The nanobody covered a mostly helical patch, with its flanking loops, on PaaC, a subunit of bacterial phenylacetate-CoA oxygenase. The patch mixes exposed hydrophobic side chains with charged ones. Nothing was measured experimentally: all structures and binding effects are computational predictions.

Target sequence: MSTPLFSYLLRHGDNALILAQQLAAWTGKGPILEEDLALANVSLDLLGEARLWLSLAGELEGRGRDEDALAMRRDAAEFRNLLLVEQPNGDFADTMVRQFLFDAWHLPLMRALTRSSDTRIAEIARGTAKEAAYHLERSREWVIRLGDGTEESHQRSAAALNRLWPYTGELFESDAIEAELASEGLATDPAVLRLPWRTTVLDTLAEATLDLPMDAWMQSGGRSGRHGEHLSYLLGEMQYLERLHPGLKW

Starting nanobody: QVQLQESGGGLVQAGGSLRLSCAASGSLSDIDAMGWYRQAPGKEREFVAGIENDGRTNYADSVKGRFTISRDNAKNTVYLQMNSLKPEDTAVYYCAVIAPTRTSRSSGTTSYGLYWGQGTQVTVSS

Here is the predicted structure of the unmutated complex.
């Protein structure tokens, strides 16, 4: 049974899926039309990534669950996304800071996974890394613009950064799944991403005139199926039709 | 303020060794992390190796087993020992340091900054 690899692929697929759903909720609500379109494009990129990871996960599981079944028929406890991506959208500063903190991790991770000994993982990572680079460029520039903008935008982005900071420790946690796959060359040890991530974050915060948040007790458990109430709400919204009429195509 | 002075680069034949040094001015008891990045012509700057304040080290996959990062707190210096060098290791190598700063919009709060060296060229001939 390939339970560690299946769970690992779910982590990546669930991150992208939940974040895509969060960004899609901005449709028609962005600060300007141009940003509505940009958020929609990032959401579609993440959804495409999620389909690739979940399709591979379903194939490896071998129980007849394709990417649609994995997305639409799992309860919150079966989801393996980071707590960071399930944090509420809040205002635009919350969403852009969340995106930036994720992108700064996601890009170097995808670049590392291009060297996976599993050619299917490497191929997905290669395509995803190109999109992730654009996502980071965009979210980084927004954090700078909001932080070094008006007093109000600065205060909102600083508050967003403080609210989200406790969810950044999980990004680098190495558990038995991550460690086993790294030892087999299938994945990378998440600890090696910490310094590249911190480098990008500190460089961006300095340009944004934002301070690094004070130390916080870090939150964890999303990659093991322990989530807050907001994920259950998101899943209820996303999966509504499937739960009422199982087997209906969406 | 933290100032970084890199040394030890140069030309070496494939299979050879070099030792890079990066001396940081300022208190090393406050330095949170130190590391090395490299940038080959036409390529993006990439992570090579890092050392945390608790002594943990991390290496890019491309250099594991060949490169060793170390830190001398008495000299405020980080080192990169590069063995079994290959032509693809040719790049400008940059030292990076994460350390406290006082440039902040928030009053009285310690913040961290990122400091880069000027870079030192490493060229590995075939």
């Amino acid at each position: 049974m390939s339970t560690p690899l299946f769970s690992y692929l779910l982590r990546h697929g669930d991150n992208a899926l939940i974040l895509a759903q969060q960004l899609a909720a901005w449709t028609g609500k962005g600060p300007i039309l141009e940003e509505d379109l940009a958020l929609a494009n990032v959401s579609l990129d993440l959804l495409g990534e999620a389909r690739l990871w979940l399709s591979l996960a379903g194939e490896l599981e071998g129980r007849g669950r394709d990417e649609d079944a994995l997305a639409m028929r799992r309860d919150a406890a079966e989801f393996r996304n980071l707590l960071l991506v399930e944090q509420p959208n809040g205002d635009f500063a919350d969403t852009m800071v969340r995106q930036f903190l994720f992108d700064a991790w996601h890009l170097p991770l995808m670049r590392a996974l291009t060297r996976s000994s599993d050619t299917r993982i490497a191929e997905i990572a290669r395509g995803t890394a190109k999109e992730a680079a654009y996502h980071l460029e965009r979210s980084r520039e927004w954090v700078i613009r909001l932080g070094d903008g008006t007093e109000e935008s600065h205060q909102r982005s600083a508050a967003a950064l403080n609210r989200l900071w406790p969810y950044t420790g999980e990004l680098f946690e190495s558990d038995a799944i991550e460690a086993e796959l790294a030892s087999e060359g299938l994945a990378t040890d998440p600890a090696v991403l910490r310094l590249p991530w911190r480098t990008t974050v500190l460089d961006t915060l300095a340009e944004a005139t934002l301070d690094l948040p004070m130390d916080a007790w870090m939150q964890s458990g999303g990659r093991s199926g322990r989530h807050g109430e907001h994920l259950s709400y998101l899943l209820g919204e996303m999966q509504y039709l499937e739960r009422l009429h199982p087997g209906l195509k969406w | 303020q933290v100032q970084l002075q890199e040394s030890g680069g140069g030309l070496v034949q494939a299979g050879g060794s070099l030792r890079l040094s990066c001396a940081a001015s300022g208190s090393l008891s406050d330095i949170d992390a130190m590391g090395w990045y490299r940038q080959a012509p036409g390529k993006e700057r990439e992570f090579v190796a890092g050392i945390e304040n608790d002594g943990r080290t991390n290496y890019a996959d491309s250099v594991k087993g060949r490169f060793t990062i170390s830190r001398d707190n008495a000299k405020n210096t980080v080192y990169l020992q590069m063995n079994s060098l290959k032509p693809e290791d040719t790049a400008v190598y940059y030292c990076a340091v994460i350390a406290p700063t006082r440039t902040s919009r928030s009053s009285g709060t310690t913040s961290y900054g990122l400091y880069w060296g000027q870079g030192t060229q490493v060229t590995v001939s075939s």

Numbering is sequential along each chain, not by an antibody scheme. At the start, the binder's framework lay against the target's Leu195, Pro196 and Thr199, while CDR3 reached Leu202, Asp211 and Leu212. Binder Asp32, Glu44 and Glu52 formed salt bridges with target Arg198, Arg111 and Arg194, respectively. Each mutant was compared with the baseline, the best design up to that point.

## Mutant 1: S107T/T110V

The call for S107T/T110V, both in CDR3, was that predicted binding went sharply up. Neither original residue had a steady contact, and Thr107 still had none. Val110, however, rested against the target's Leu212 and Met214 and formed a backbone-to-backbone hydrogen bond with Leu212. Nearby, binder Gly108 made a similar bond with Met214, Thr103 met Met214 and Thr109 met Asp211, while Arg105 lost contacts with target His154 and Thr209.

Replacing a hydroxyl with a methyl plausibly suited this hydrophobic loop, although neither mutation was tested alone. The pair became the baseline.

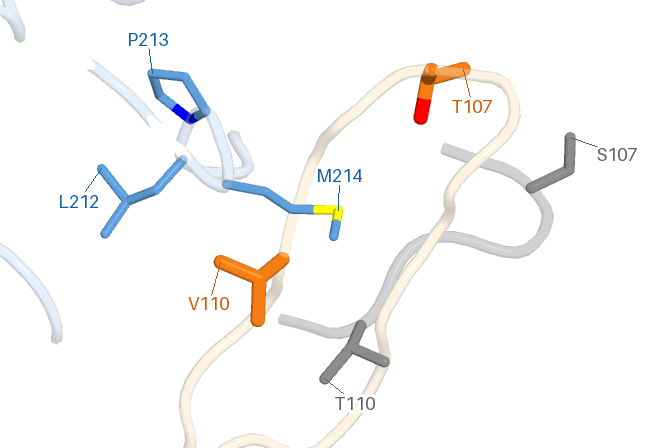
T110V and S107T near target Leu212, Pro213 and Met214, with old side chains gray, new ones orange and target residues blue. Dashes in these pictures mark polar contacts in a single prediction; the text follows the consensus of the predictions, so the two can differ.

## Mutant 2: N58Y/S111R

In the presence of N58Y/S111R, modelled binding appeared diminished. In CDR2, Tyr58 added the target's Ala191 to the Val192 contact that asparagine had made. In CDR3, Arg111 replaced serine's hydrogen bond to target Asp211 with a salt bridge. But both backbone bonds to Leu212 and Met214 disappeared, as did the contact from binder Thr103, which may have outweighed those gains. The baseline stood.

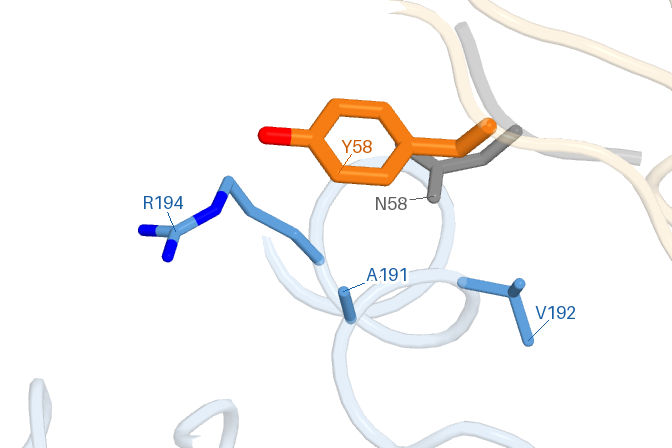
N58Y beside target Ala191, Val192 and Arg194.

## Mutant 3: V110R

V110R left the nanobody a much weaker predicted binder. Arginine only grazed the target from Leu212 to Asp215, giving up valine's packing and backbone bond, and binder Thr103 and Gly108 lost hold of Met214. A long, charged side chain apparently fitted poorly where a compact hydrophobic one had sat. Val110 stayed.

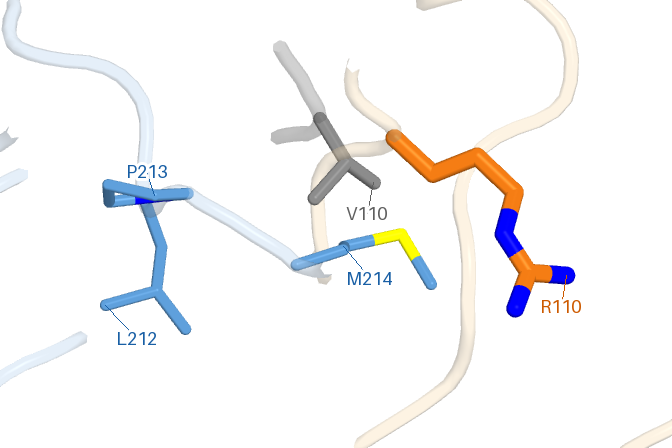
V110R beside target Leu212, Pro213 and Met214.

## Mutant 4: N58Y

For N58Y alone, the computed call was that binding went up. Where asparagine had touched only the target's Val192, the broad aromatic ring also covered Ala191 and Leu195, a good match for these nonpolar side chains. This pointed to S111R as the liability in mutant 2. Tyr58 joined the baseline.

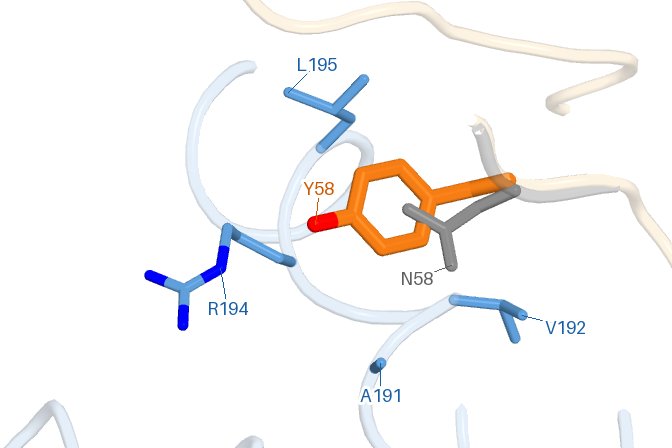
N58Y with target Ala191, Val192, Arg194 and Leu195.

## Mutant 5: D32E

With D32E in CDR1, predicted binding appeared unaffected. Glutamate kept the salt bridge to the target's Arg198, and its longer side chain also lay against that arginine. Either acid seemed to serve, and the mutation was not kept at this stage.

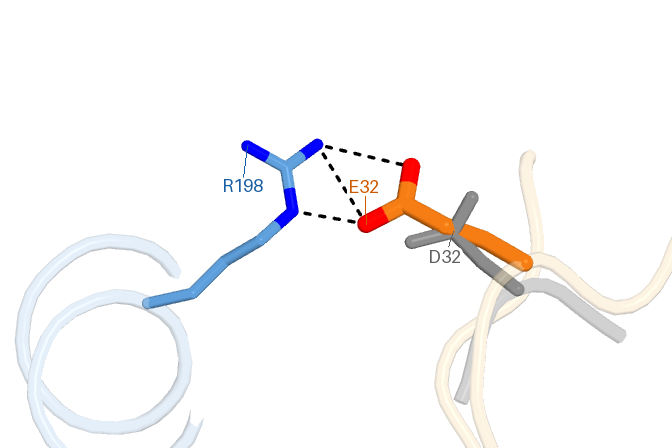
D32E beside target Arg198.

## Mutant 6: R102H

R102H, in CDR3, left the nanobody an about equally good binder in the model. Arginine had formed a salt bridge with the target's Asp211, whereas histidine made no steady contact. The bridge was apparently dispensable, as solvent-exposed ion pairs often are. The baseline kept Arg102.

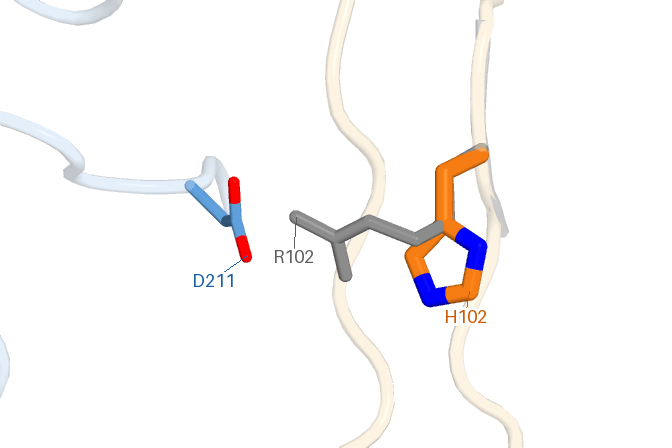
R102H near target Asp211.

## Mutant 7: Y112F

The call for Y112F in CDR3 was a steep fall in predicted binding. Both rings sat against the target's Leu202 and Leu212, so the contacts did not explain it. Only the hydroxyl had been removed, suggesting a role for it, perhaps in holding the loop's shape. Tyr112 stayed.

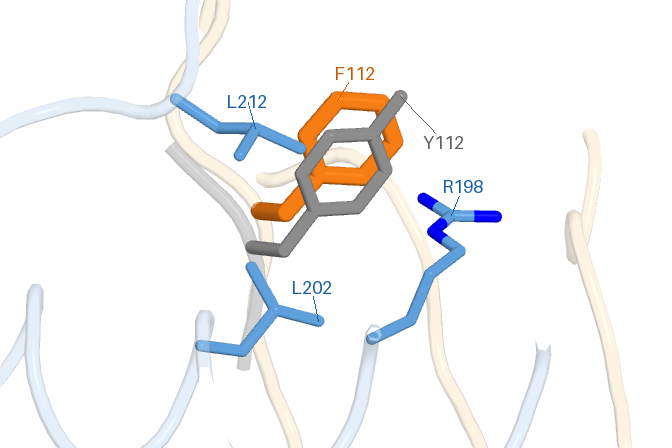
Y112F among target Arg198, Leu202 and Leu212.

## Mutant 8: D32E/A99K

In the presence of D32E/A99K, computed binding appeared enhanced. Glu32 again added packing to the salt bridge with target Arg198. Position 99 in CDR3 had no steady contact as alanine or lysine. Binder Ala33 gained a contact with Leu195, while Val110 lost side-chain contact with Leu212 but kept its backbone bond.

Since D32E alone had been neutral on the same baseline, the gain seemed to require Lys99, acting indirectly and possibly together with Glu32. Both were carried forward.

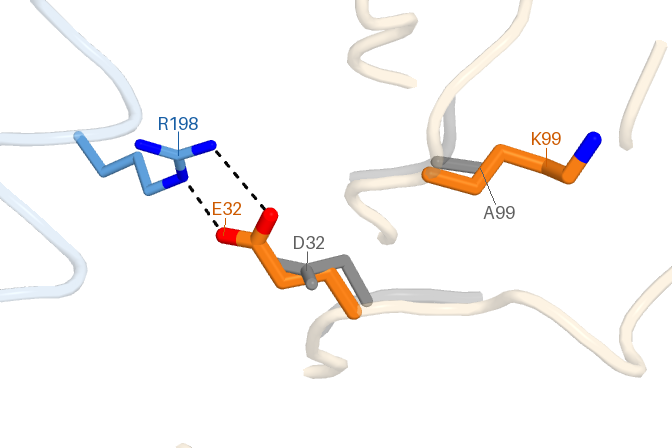
D32E and A99K, shown with target Arg198.

## Mutant 9: T101L

T101L left the nanobody about as good a predicted binder as before. Neither residue at this CDR3 position steadily touched the target, so the added hydrophobic surface had no partner. Binder Ser111 lost its hydrogen bond to Asp211 without evident cost. The baseline was unchanged.

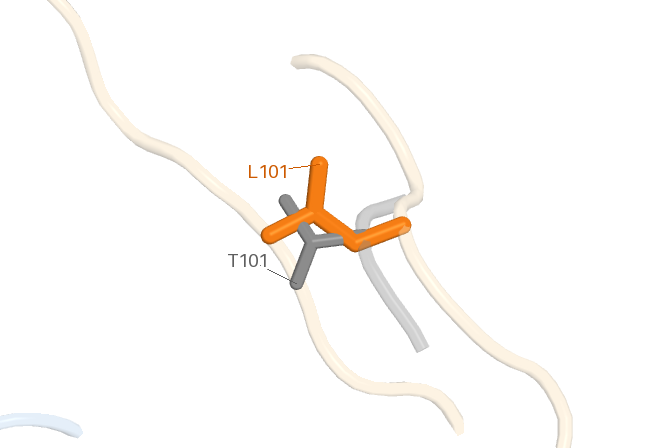
T101L, with no target residue close enough to draw.

## Mutant 10: Y58G

For Y58G, the call was that modelled binding went far down. Tyrosine had covered the target's Ala191 and Val192, while glycine only brushed Val192. Binder Glu32 and Ala33 also lost their packing against Arg198 and Leu195, though Val110 regained Leu212. The order of tyrosine, asparagine and glycine suggested that this site rewarded side-chain coverage. Tyr58 was retained.

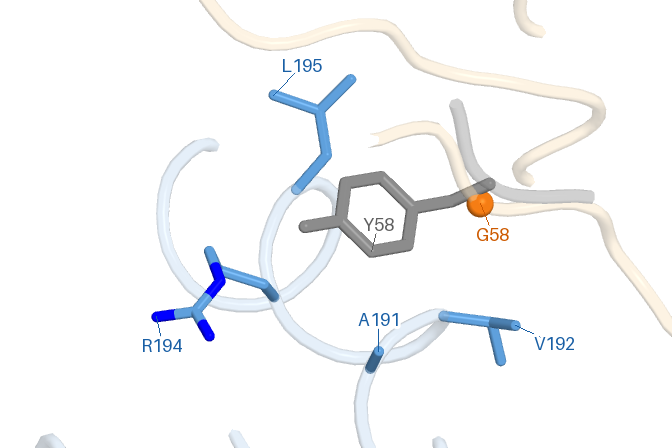
Y58G with target Ala191, Val192, Arg194 and Leu195.

## Mutant 11: T109A/L114I

With T109A/L114I in CDR3, predicted binding appeared greatly diminished. Thr109 had leaned on the target's Asp211 and Leu212, which alanine hardly reached. Ile114 added target Leu202 and Asp203 to leucine's Thr199 contact, but binder Thr103, Gly108 and Val110 all lost their contacts with Met214. Either the smaller residue at 109 or the branching at 114 could have shifted the loop. Neither was kept.

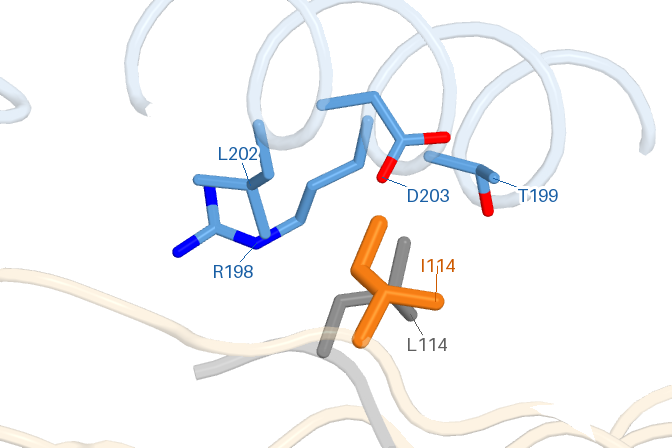
L114I against target Arg198, Thr199, Leu202 and Asp203.

## Mutant 12: L28I/D54S

L28I/D54S left the nanobody a weaker binder by prediction. These CDR1 and CDR2 positions had no steady target contact before or after. Even so, binder Glu32, Ala33 and Tyr58 lost packing against Arg198, Leu195 and Val192, respectively, hinting at an indirect change in loop shape. The pair was dropped.

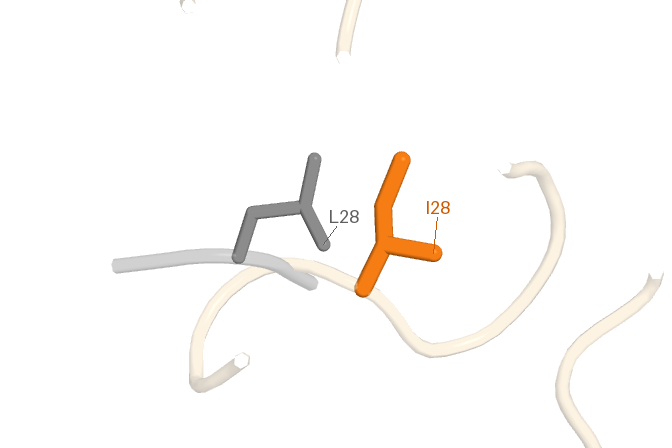
L28I, with no target residue near enough to show.

## Mutant 13: R56S/S111R

The computed call for R56S/S111R was that binding went down. Position 56 in CDR2 made no steady contact either way. Binder Arg111 traded serine's hydrogen bond for a salt bridge with target Asp211, lay against Asp211 and Thr209, and bonded to the Thr209 backbone. Binder Glu52 and Val110 gained packing, but Glu32 and Ala33 lost theirs.

As in mutant 2, a design carrying S111R fared worse despite the salt bridge, though R56S may have shared the blame. The baseline held.

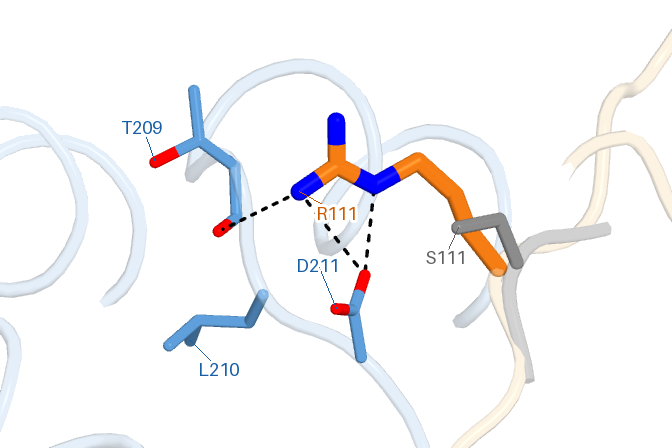
S111R beside target Thr209, Leu210 and Asp211.

## Mutant 14: R56I/I98L

In the presence of R56I/I98L, modelled binding appeared much diminished. Ile56, like arginine, made no steady contact, and Leu98 in CDR3 met the target's Leu202 as isoleucine had. Binder Glu32 lost packing against Arg198 and Val110 regained Leu212, too little to explain so large a drop. Neither mutation was isolated or kept.

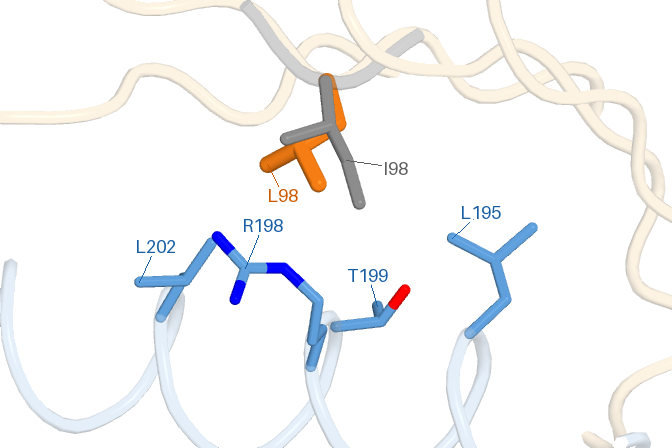
I98L among target Leu195, Arg198, Thr199 and Leu202.

## The resulting design

The best design was mutant 8, carrying D32E/N58Y/A99K/S107T/T110V. Its predicted binding was far better than that of the start, with a confidently modelled interface.

Final sequence: QVQLQESGGGLVQAGGSLRLSCAASGSLSDIEAMGWYRQAPGKEREFVAGIENDGRTYYADSVKGRFTISRDNAKNTVYLQMNSLKPEDTAVYYCAVIKPTRTSRSTGTVSYGLYWGQGTQVTVSS

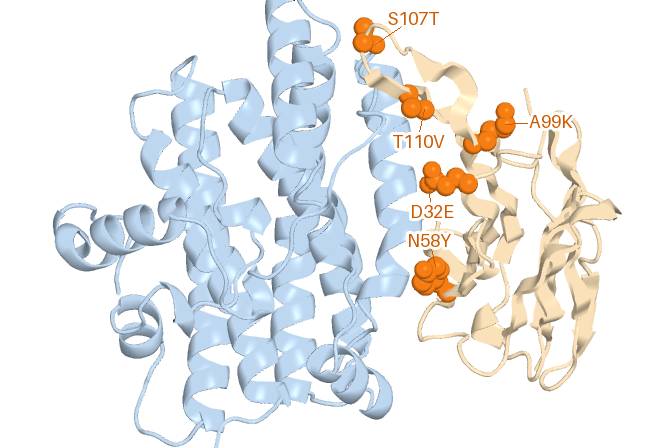
The final complex, with the target pale blue, the binder pale orange and side chains that differ from the start as orange spheres.

## What the target wants

The predictions favored a CDR3 lying along the target's Asp211–Met214 loop, with backbone bonds from binder positions 108 and 110 and a compact hydrophobic residue such as valine at 110. They also favored a large aromatic at binder position 58 over target Ala191 and Val192, and tyrosine specifically at 112 against Leu202 and Leu212. Either acid at 32 paired with target Arg198, and glutamate there did best alongside Lys99. The binder's Tyr37, Phe47 and Trp116 covered the target helix throughout, and Glu44 and Glu52 supplied salt bridges, but none was varied.

The predictions argued against arginine at binder position 110, probably also at 111, and against glycine at 58. Salt bridges to target Asp211 brought no evident benefit, whereas every mutant that lost the backbone bond to Met214 fared worse. Binder Ile98, Thr109, Leu114, Leu28, Asp54 and Arg56 were changed only in unfavorable pairs, so keeping them remained the cautious choice.